# Side-chain chemistry of a minibinder for a DUF3795 protein

The target is a DUF3795 domain-containing protein from a Candidatus Lokiarchaeota archaeon.

Target sequence: MDLNQYKGLDLVTYCGLWCGACPSFHRGRCKGCRTTENKNPKKKKCGYGIRKCCKDRGIEYCGQCDAYPCSKINRLITSQKGRKEYDYRHNIPQNFQMIKKEGFEKWLQYQQEKWKCGQCGGHGVFYNLICWECKNPVEL

Starting binder sequence: PDALQRAVDVARRILRRLDRQPDLPPPALEIRREIREFLRAARGIRPGDPAYERYVRLGRRYARIGRVFVR

All structures and binding changes described here are predictions of a computational model, not experimental observations.

## Contacts from binder helices 2 and 3

Design 1 makes the substitution V68A in the starting binder, and computed binding goes down sharply. In helix 3, V68 nestles against target K106, Q109, Y110 and E113, while its backbone hydrogen-bonds to K106. With alanine, the model cannot place the binder reliably, so there are no new contacts to read. Alanine has the same backbone groups but lacks valine's branches, which suggests that side-chain packing matters here.

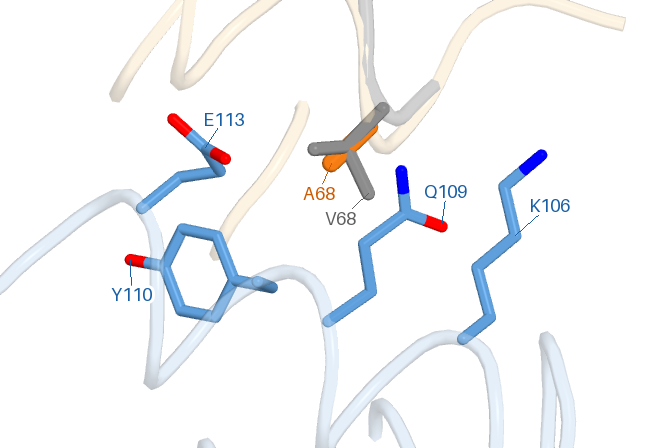
V68A beside target K106, Q109, Y110 and E113, with the old side chain in gray, the new one in orange and target residues in blue. These views use one predicted model apiece and draw its polar contacts as dashes; the discussion ignores those that don't recur across predictions.

Design 2 introduces P26Q, which is favored by the calculation. At the start of helix 2, the proline only grazes target Q94 and Q97, whereas glutamine rests against Q94. A longer, flexible, polar side chain plausibly suits this polar patch better than a compact ring. This design becomes the parent sequence, the one on which further substitutions are made and against which they are judged.

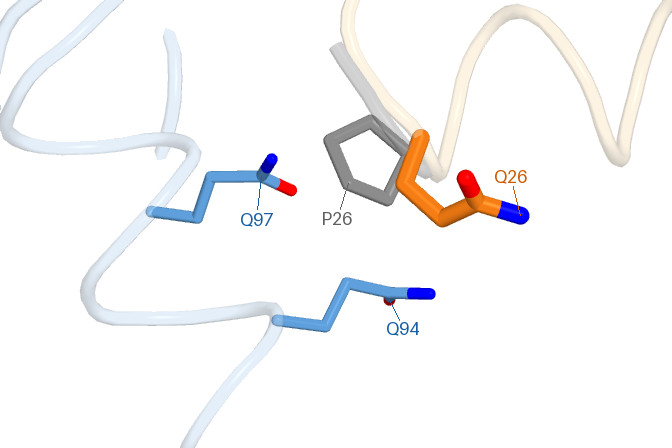
P26Q with target Q94 and Q97.

Design 3 carries R57Q and is strongly disfavored by the calculation. From helix 3, R57 lies along target loop residues G118 and Q119 and forms a salt bridge with target E139. Glutamine makes a hydrogen bond to Q119 but gives up the packing and the bridge. A shorter, neutral side chain seems a poor replacement for one that reaches an opposite charge.

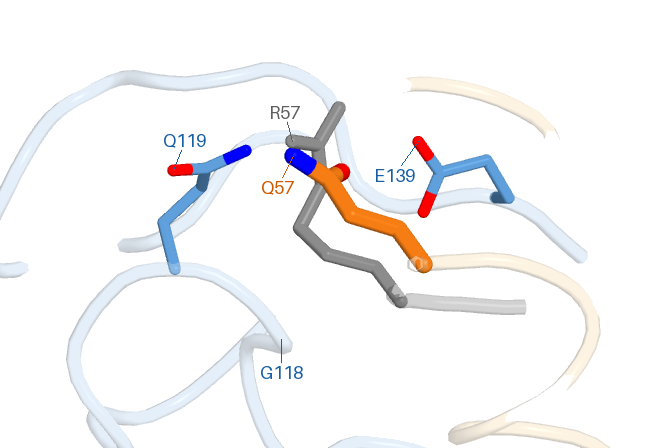
R57Q with target G118, Q119 and E139.

In design 4, E30Y, computed binding falls steeply. The binder's E30, in helix 2, hydrogen-bonds to target Q94, while tyrosine finds no lasting contact with the target. The substitution removes a negative charge and adds a bulky ring with no apparent partner, and either change may contribute.

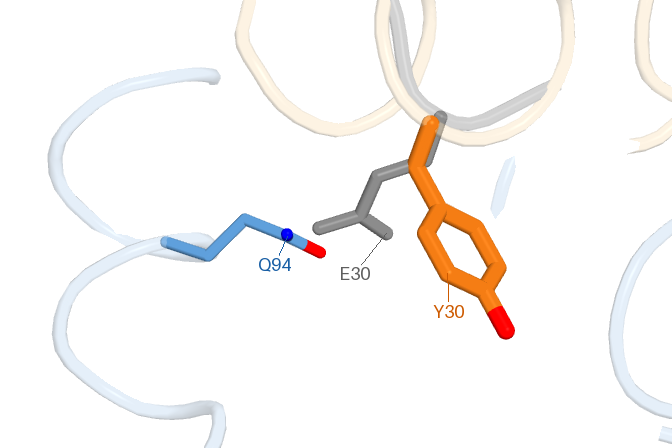
E30Y with target Q94.

Design 5 tests R57K, and computed binding goes down by a large margin. Lysine hydrogen-bonds to target Q119, but arginine's packing on G118 and Q119 and its salt bridge to E139 disappear. Elsewhere, binder R64 gains a hydrogen bond to the backbone of target K116. Positive charge alone is evidently insufficient at position 57. Arginine's extra reach and broad, flat guanidinium group probably let it span this site.

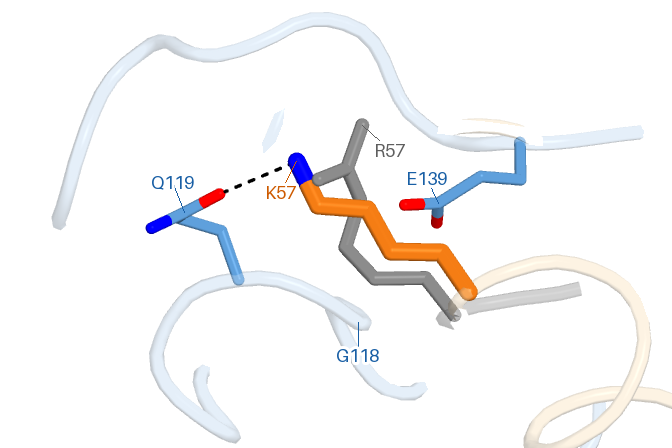
R57K with target G118, Q119 and E139.

## The C-terminal end of helix 3

Design 6, with F69R, is heavily disfavored by the calculation. In the parent sequence, the F69 ring sits against target M98 and Y110, a natural setting for an aromatic side chain. The arginine variant has no dependable predicted arrangement on the target. A likely reason is that a charged group is costly to shield from water and a poor match for this largely nonpolar patch.

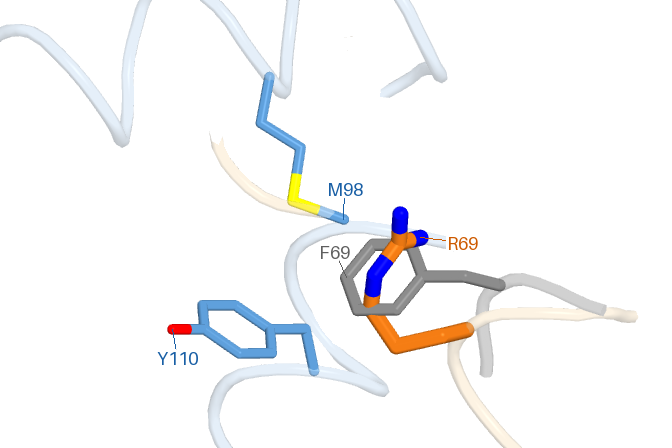
F69R, overlaid on the parent sequence's pose, with target M98 and Y110.

With V68N in design 7, computed binding drops a long way. The parent's valine contacts target K106, Q109 and Y110, but with asparagine the binder's position again becomes uncertain. Asparagine is close to valine in size, yet it is polar and less inclined to form helices. Taken with V68A, this suggests that the site needs both sufficient bulk and nonpolar character.

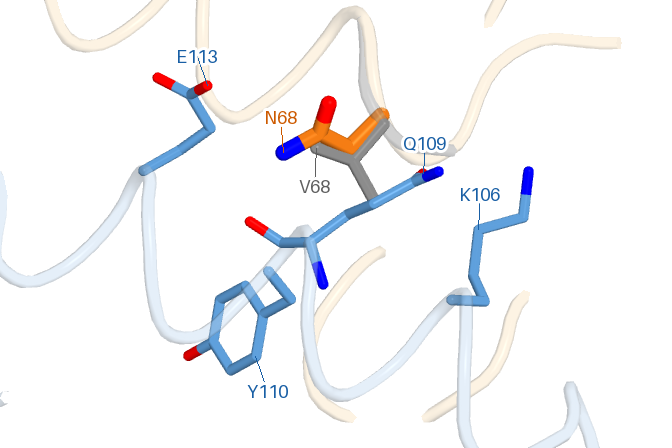
V68N, overlaid on the parent sequence's pose, with target K106, Q109, Y110 and E113.

## Side chains facing target Q94 and E139

Design 8 substitutes E30V, and computed binding goes down, though less than with tyrosine. The hydrogen bond to target Q94 is lost, and valine makes no persistent contact in its place. Since a small side chain also fares worse than glutamate, bulk cannot be the whole problem. Both replacements are uncharged and more hydrophobic, which hints at a preference for an acidic or strongly polar residue.

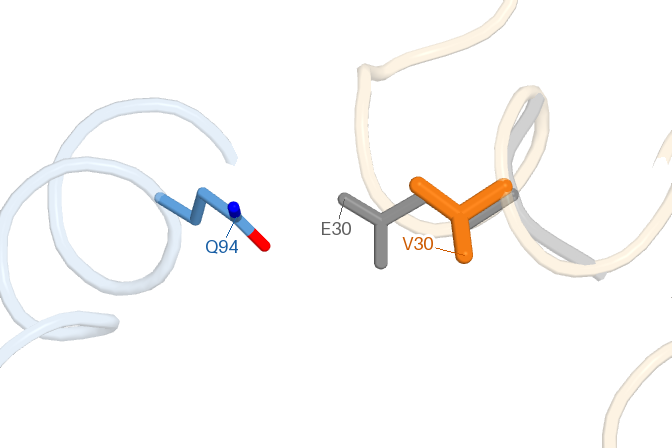
E30V with target Q94.

R57E, in design 9, is strongly disfavored by the calculation. Glutamate merely brushes target G118 and Q119, and it cannot form arginine's salt bridge because target E139 is also negative. Repulsion may add to the penalty, but neutral glutamine and positive lysine also do badly. What these variants share is the loss of the bridge and of close packing along the target loop.

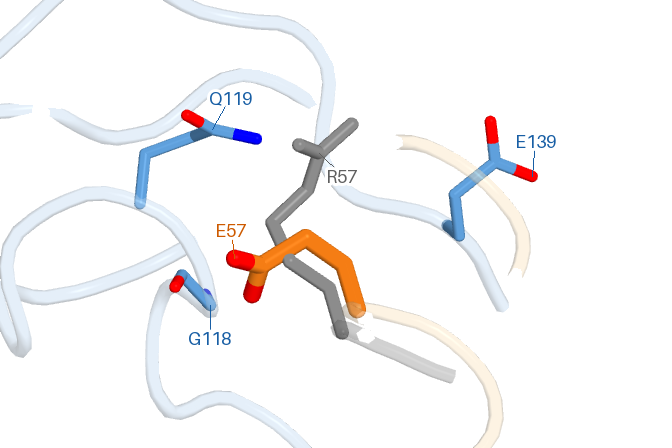
R57E with target G118, Q119 and E139.

Design 10 brings in Q26Y, and computed binding goes down substantially. Like glutamine, tyrosine leans on target Q94, and it adds a hydrogen bond to target Q97 that involves the backbone. However, binder E30 loses its own hydrogen bond to Q94. The large ring may disturb the local fit, although the contacts do not fully explain so large a drop. A new hydrogen bond is no guarantee of a better design.

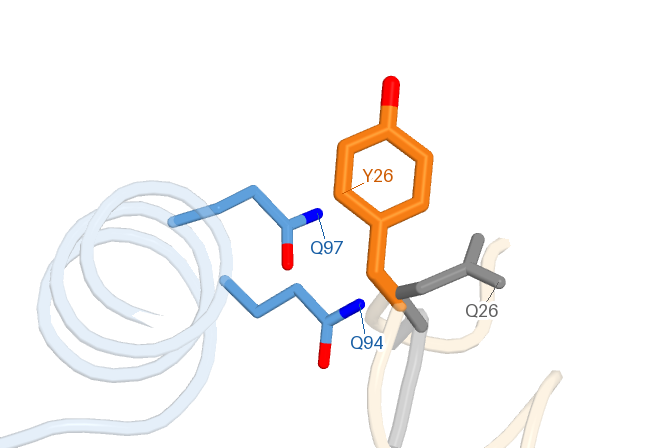
Q26Y with target Q94 and Q97.

## The surface of helix 3 and the turn into helix 2

Design 11 carries E53A and leaves computed binding about the same. Neither glutamate nor alanine at this helix 3 position keeps in contact with the target. Both residues are comfortable in helices, so the exchange plausibly asks little of either the fold or the interface. The parent sequence keeps E53.

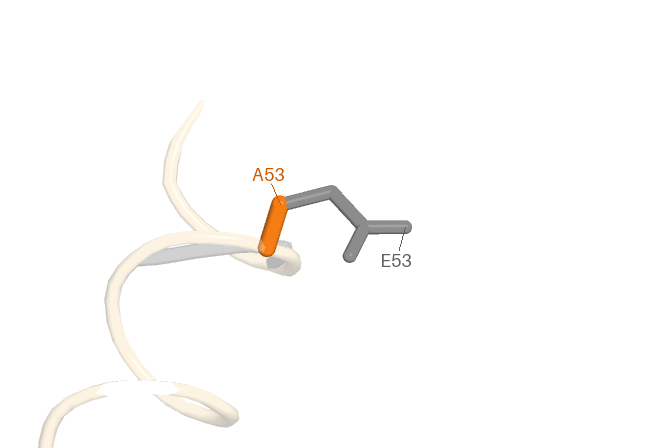
E53A, with no target residue near enough to be drawn.

Design 12, P25E, is neither favored nor disfavored by the calculation. In the loop before helix 2, P25 rests on target E102, whereas glutamate lies against target K101 and forms a salt bridge with it. Binder D23 meanwhile loses its salt bridge and backbone hydrogen bond to K101, and binder Q26 comes away from target Q94. New packing appears between binder P27, I31 and F69 and target Q97, Y110 and E102, respectively.

The gains and losses appear to cancel, with target K101 simply exchanging one acidic partner for another. The substitution is not carried forward.

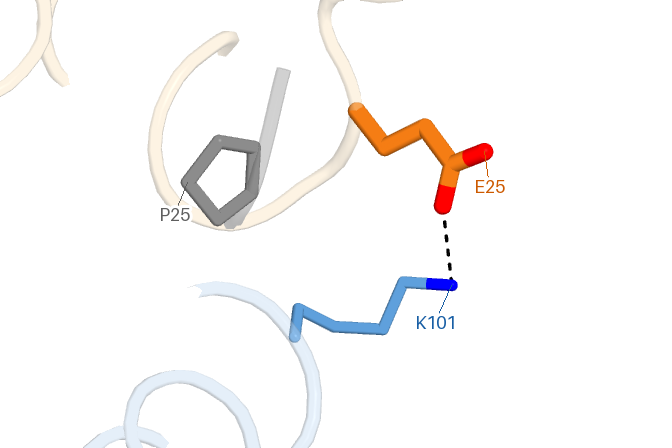
P25E with target K101, the old binder being overlaid on the new pose.

In design 13, P27L, computed binding goes down. Near the start of helix 2, the proline ring fits against target Q94, M98 and Y110. Leucine retains only Y110, and neighboring binder Q26 also loses its contact with Q94. Leucine is larger and more hydrophobic, so proline's compact shape and constrained backbone probably matter more here than added nonpolar surface.

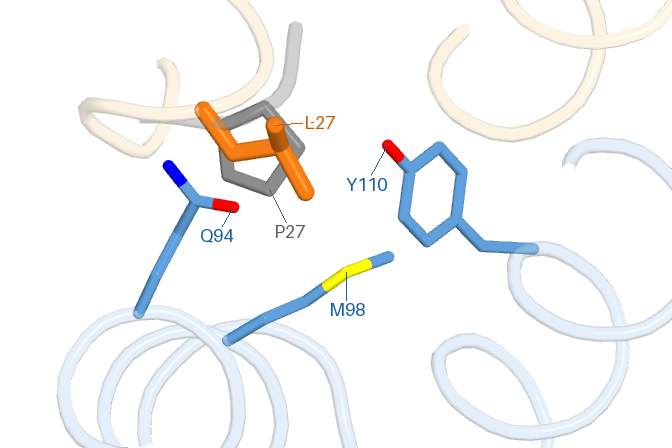
P27L with target Q94, M98 and Y110.

Design 14 makes the substitution P25V, and computed binding goes up. Where proline contacts target E102, valine lies against both K101 and E102. These charged residues have nonpolar stems, which a branched hydrocarbon side chain can cover. Elsewhere, binder R64 gains a hydrogen bond to the backbone of target K116, and binder D23 loses its salt bridge to K101.

The R64 bond also appears with the disfavored R57K, so it does not ensure a gain. Broader nonpolar packing at position 25 is a plausible explanation. This design, containing P26Q and P25V, becomes the parent sequence.

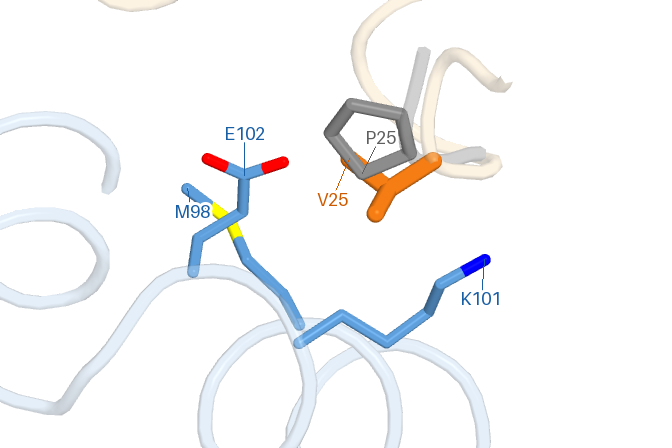
P25V with target M98, K101 and E102.

## Charged positions in the binder's helices and connecting loop

Design 15 introduces R61N and is strongly disfavored by the calculation. From helix 3, R61 hydrogen-bonds to the backbones of target K114 and E139 and lies against K114, E139 and L140. Asparagine keeps only the bond to the E139 backbone, and binder R57 loses contact with target G118. New packing of binder V25, L58 and Y62 on target M98, E139 and L140, respectively, does not compensate. Arginine's length and multiple hydrogen-bond donors seem to let it link separate stretches of the target in a way that asparagine cannot.

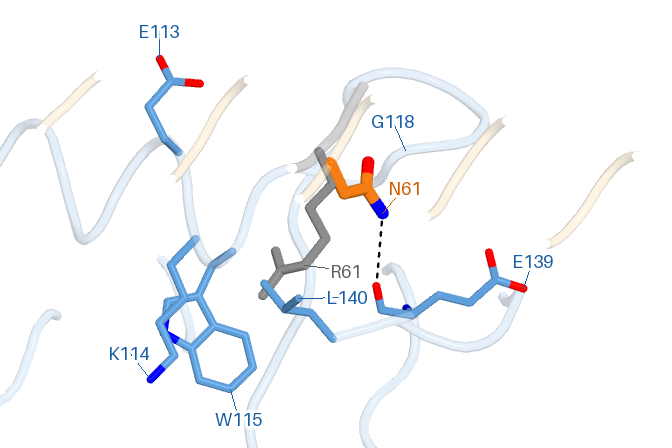
R61N with target E113, K114, W115, G118, E139 and L140.

With E30D in design 16, computed binding is essentially unchanged. Aspartate is shorter than glutamate and only skims target Q94, losing the hydrogen bond, while binder V25 picks up contact with target M98. The Q94 bond is therefore dispensable in this setting. Because aspartate is tolerated while tyrosine and valine are disfavored in the earlier parent, acidic character may be what counts, though the added V25 contact could also offset a loss. E30 stays in the parent sequence.

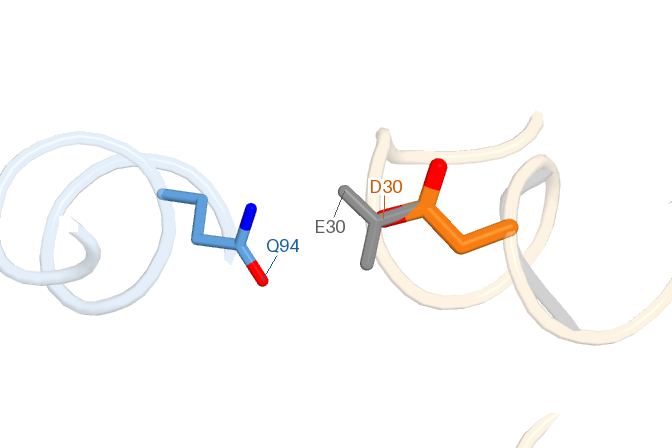
E30D with target Q94.

Design 17 tests E34Q, and the calculation shows no clear preference. Glutamate at this helix 2 position has no stable contact with the target, and glutamine makes only a glancing one with target L140. Removing the charge while keeping the shape seems to matter little at the fringe of the interface. The substitution is not retained.

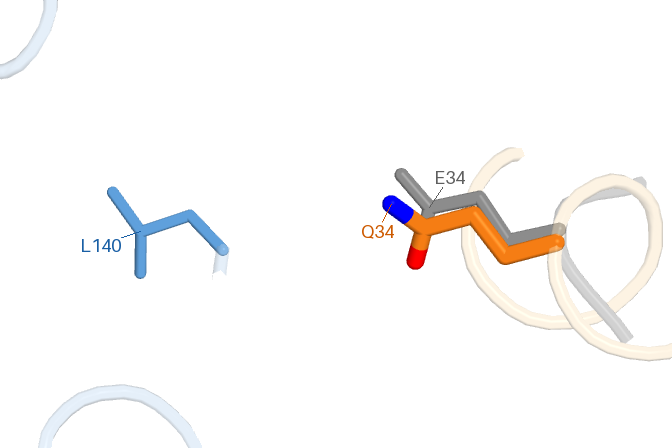
E34Q with target L140.

In design 18, D49S, computed binding stays about level. Position 49 lies in the loop before helix 3, and neither aspartate nor serine engages the target consistently. Exchanging one small polar residue for another presumably leaves the binding surface alone, and the parent sequence keeps D49.

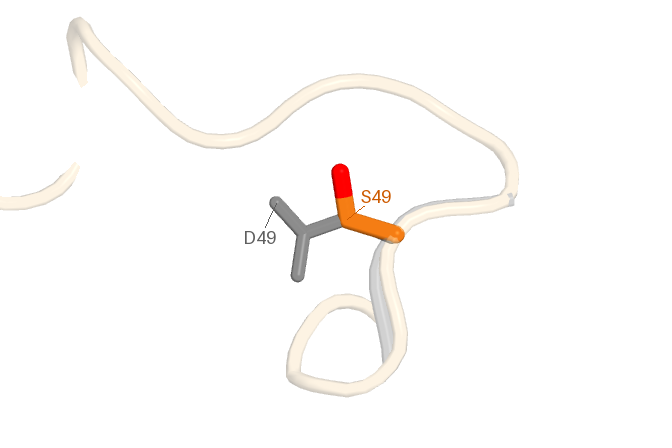
D49S, with no target residue within drawing range.

## What the target asks of a binder

The best design overall is design 14, which carries P25V and P26Q. Its computed binding is better than that of the starting binder, and its interface is predicted with confidence.

Final binder sequence: PDALQRAVDVARRILRRLDRQPDLVQPALEIRREIREFLRAARGIRPGDPAYERYVRLGRRYARIGRVFVR

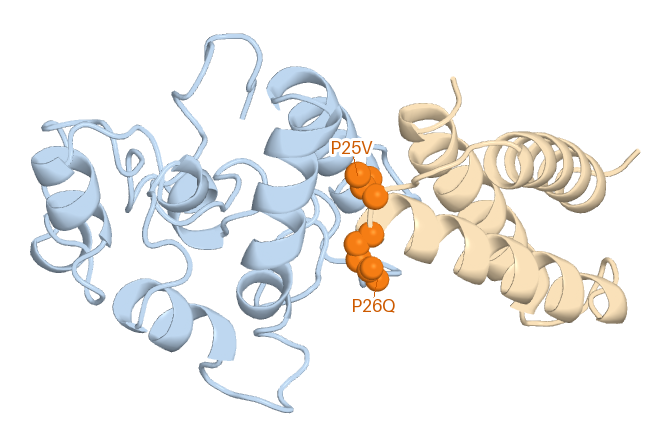
The whole final complex, with the target in pale blue, the binder in pale orange and the side chains changed from the start, V25 and Q26, as orange spheres.

The predictions favor arginine at binder positions 57 and 61. R57 bridges to target E139 while lying along G118 and Q119, and R61 reaches the backbones of target K114 and E139. Every shorter replacement tried carries a large computed penalty, even lysine at position 57.

At the end of helix 3, the calculation favors nonpolar side chains around target Y110: branched V68 and aromatic F69, which also meets target M98. Shrinking V68 or making either position polar is strongly disfavored. Binder I65 joins this cluster, and R64 forms a salt bridge with target E113, but neither position is tested by substitution.

Around the start of helix 2, the predictions favor valine at position 25 against target K101 and E102, glutamine at 26 against target Q94, and proline at 27 against Q94 and Y110. Position 30 does best with an acidic side chain. The substitutions to avoid here are tyrosine at 26 or 30, valine at 30 and leucine at 27. Binder positions 34, 49 and 53 make little or no contact with the target, and the substitutions tried there leave computed binding much as it is.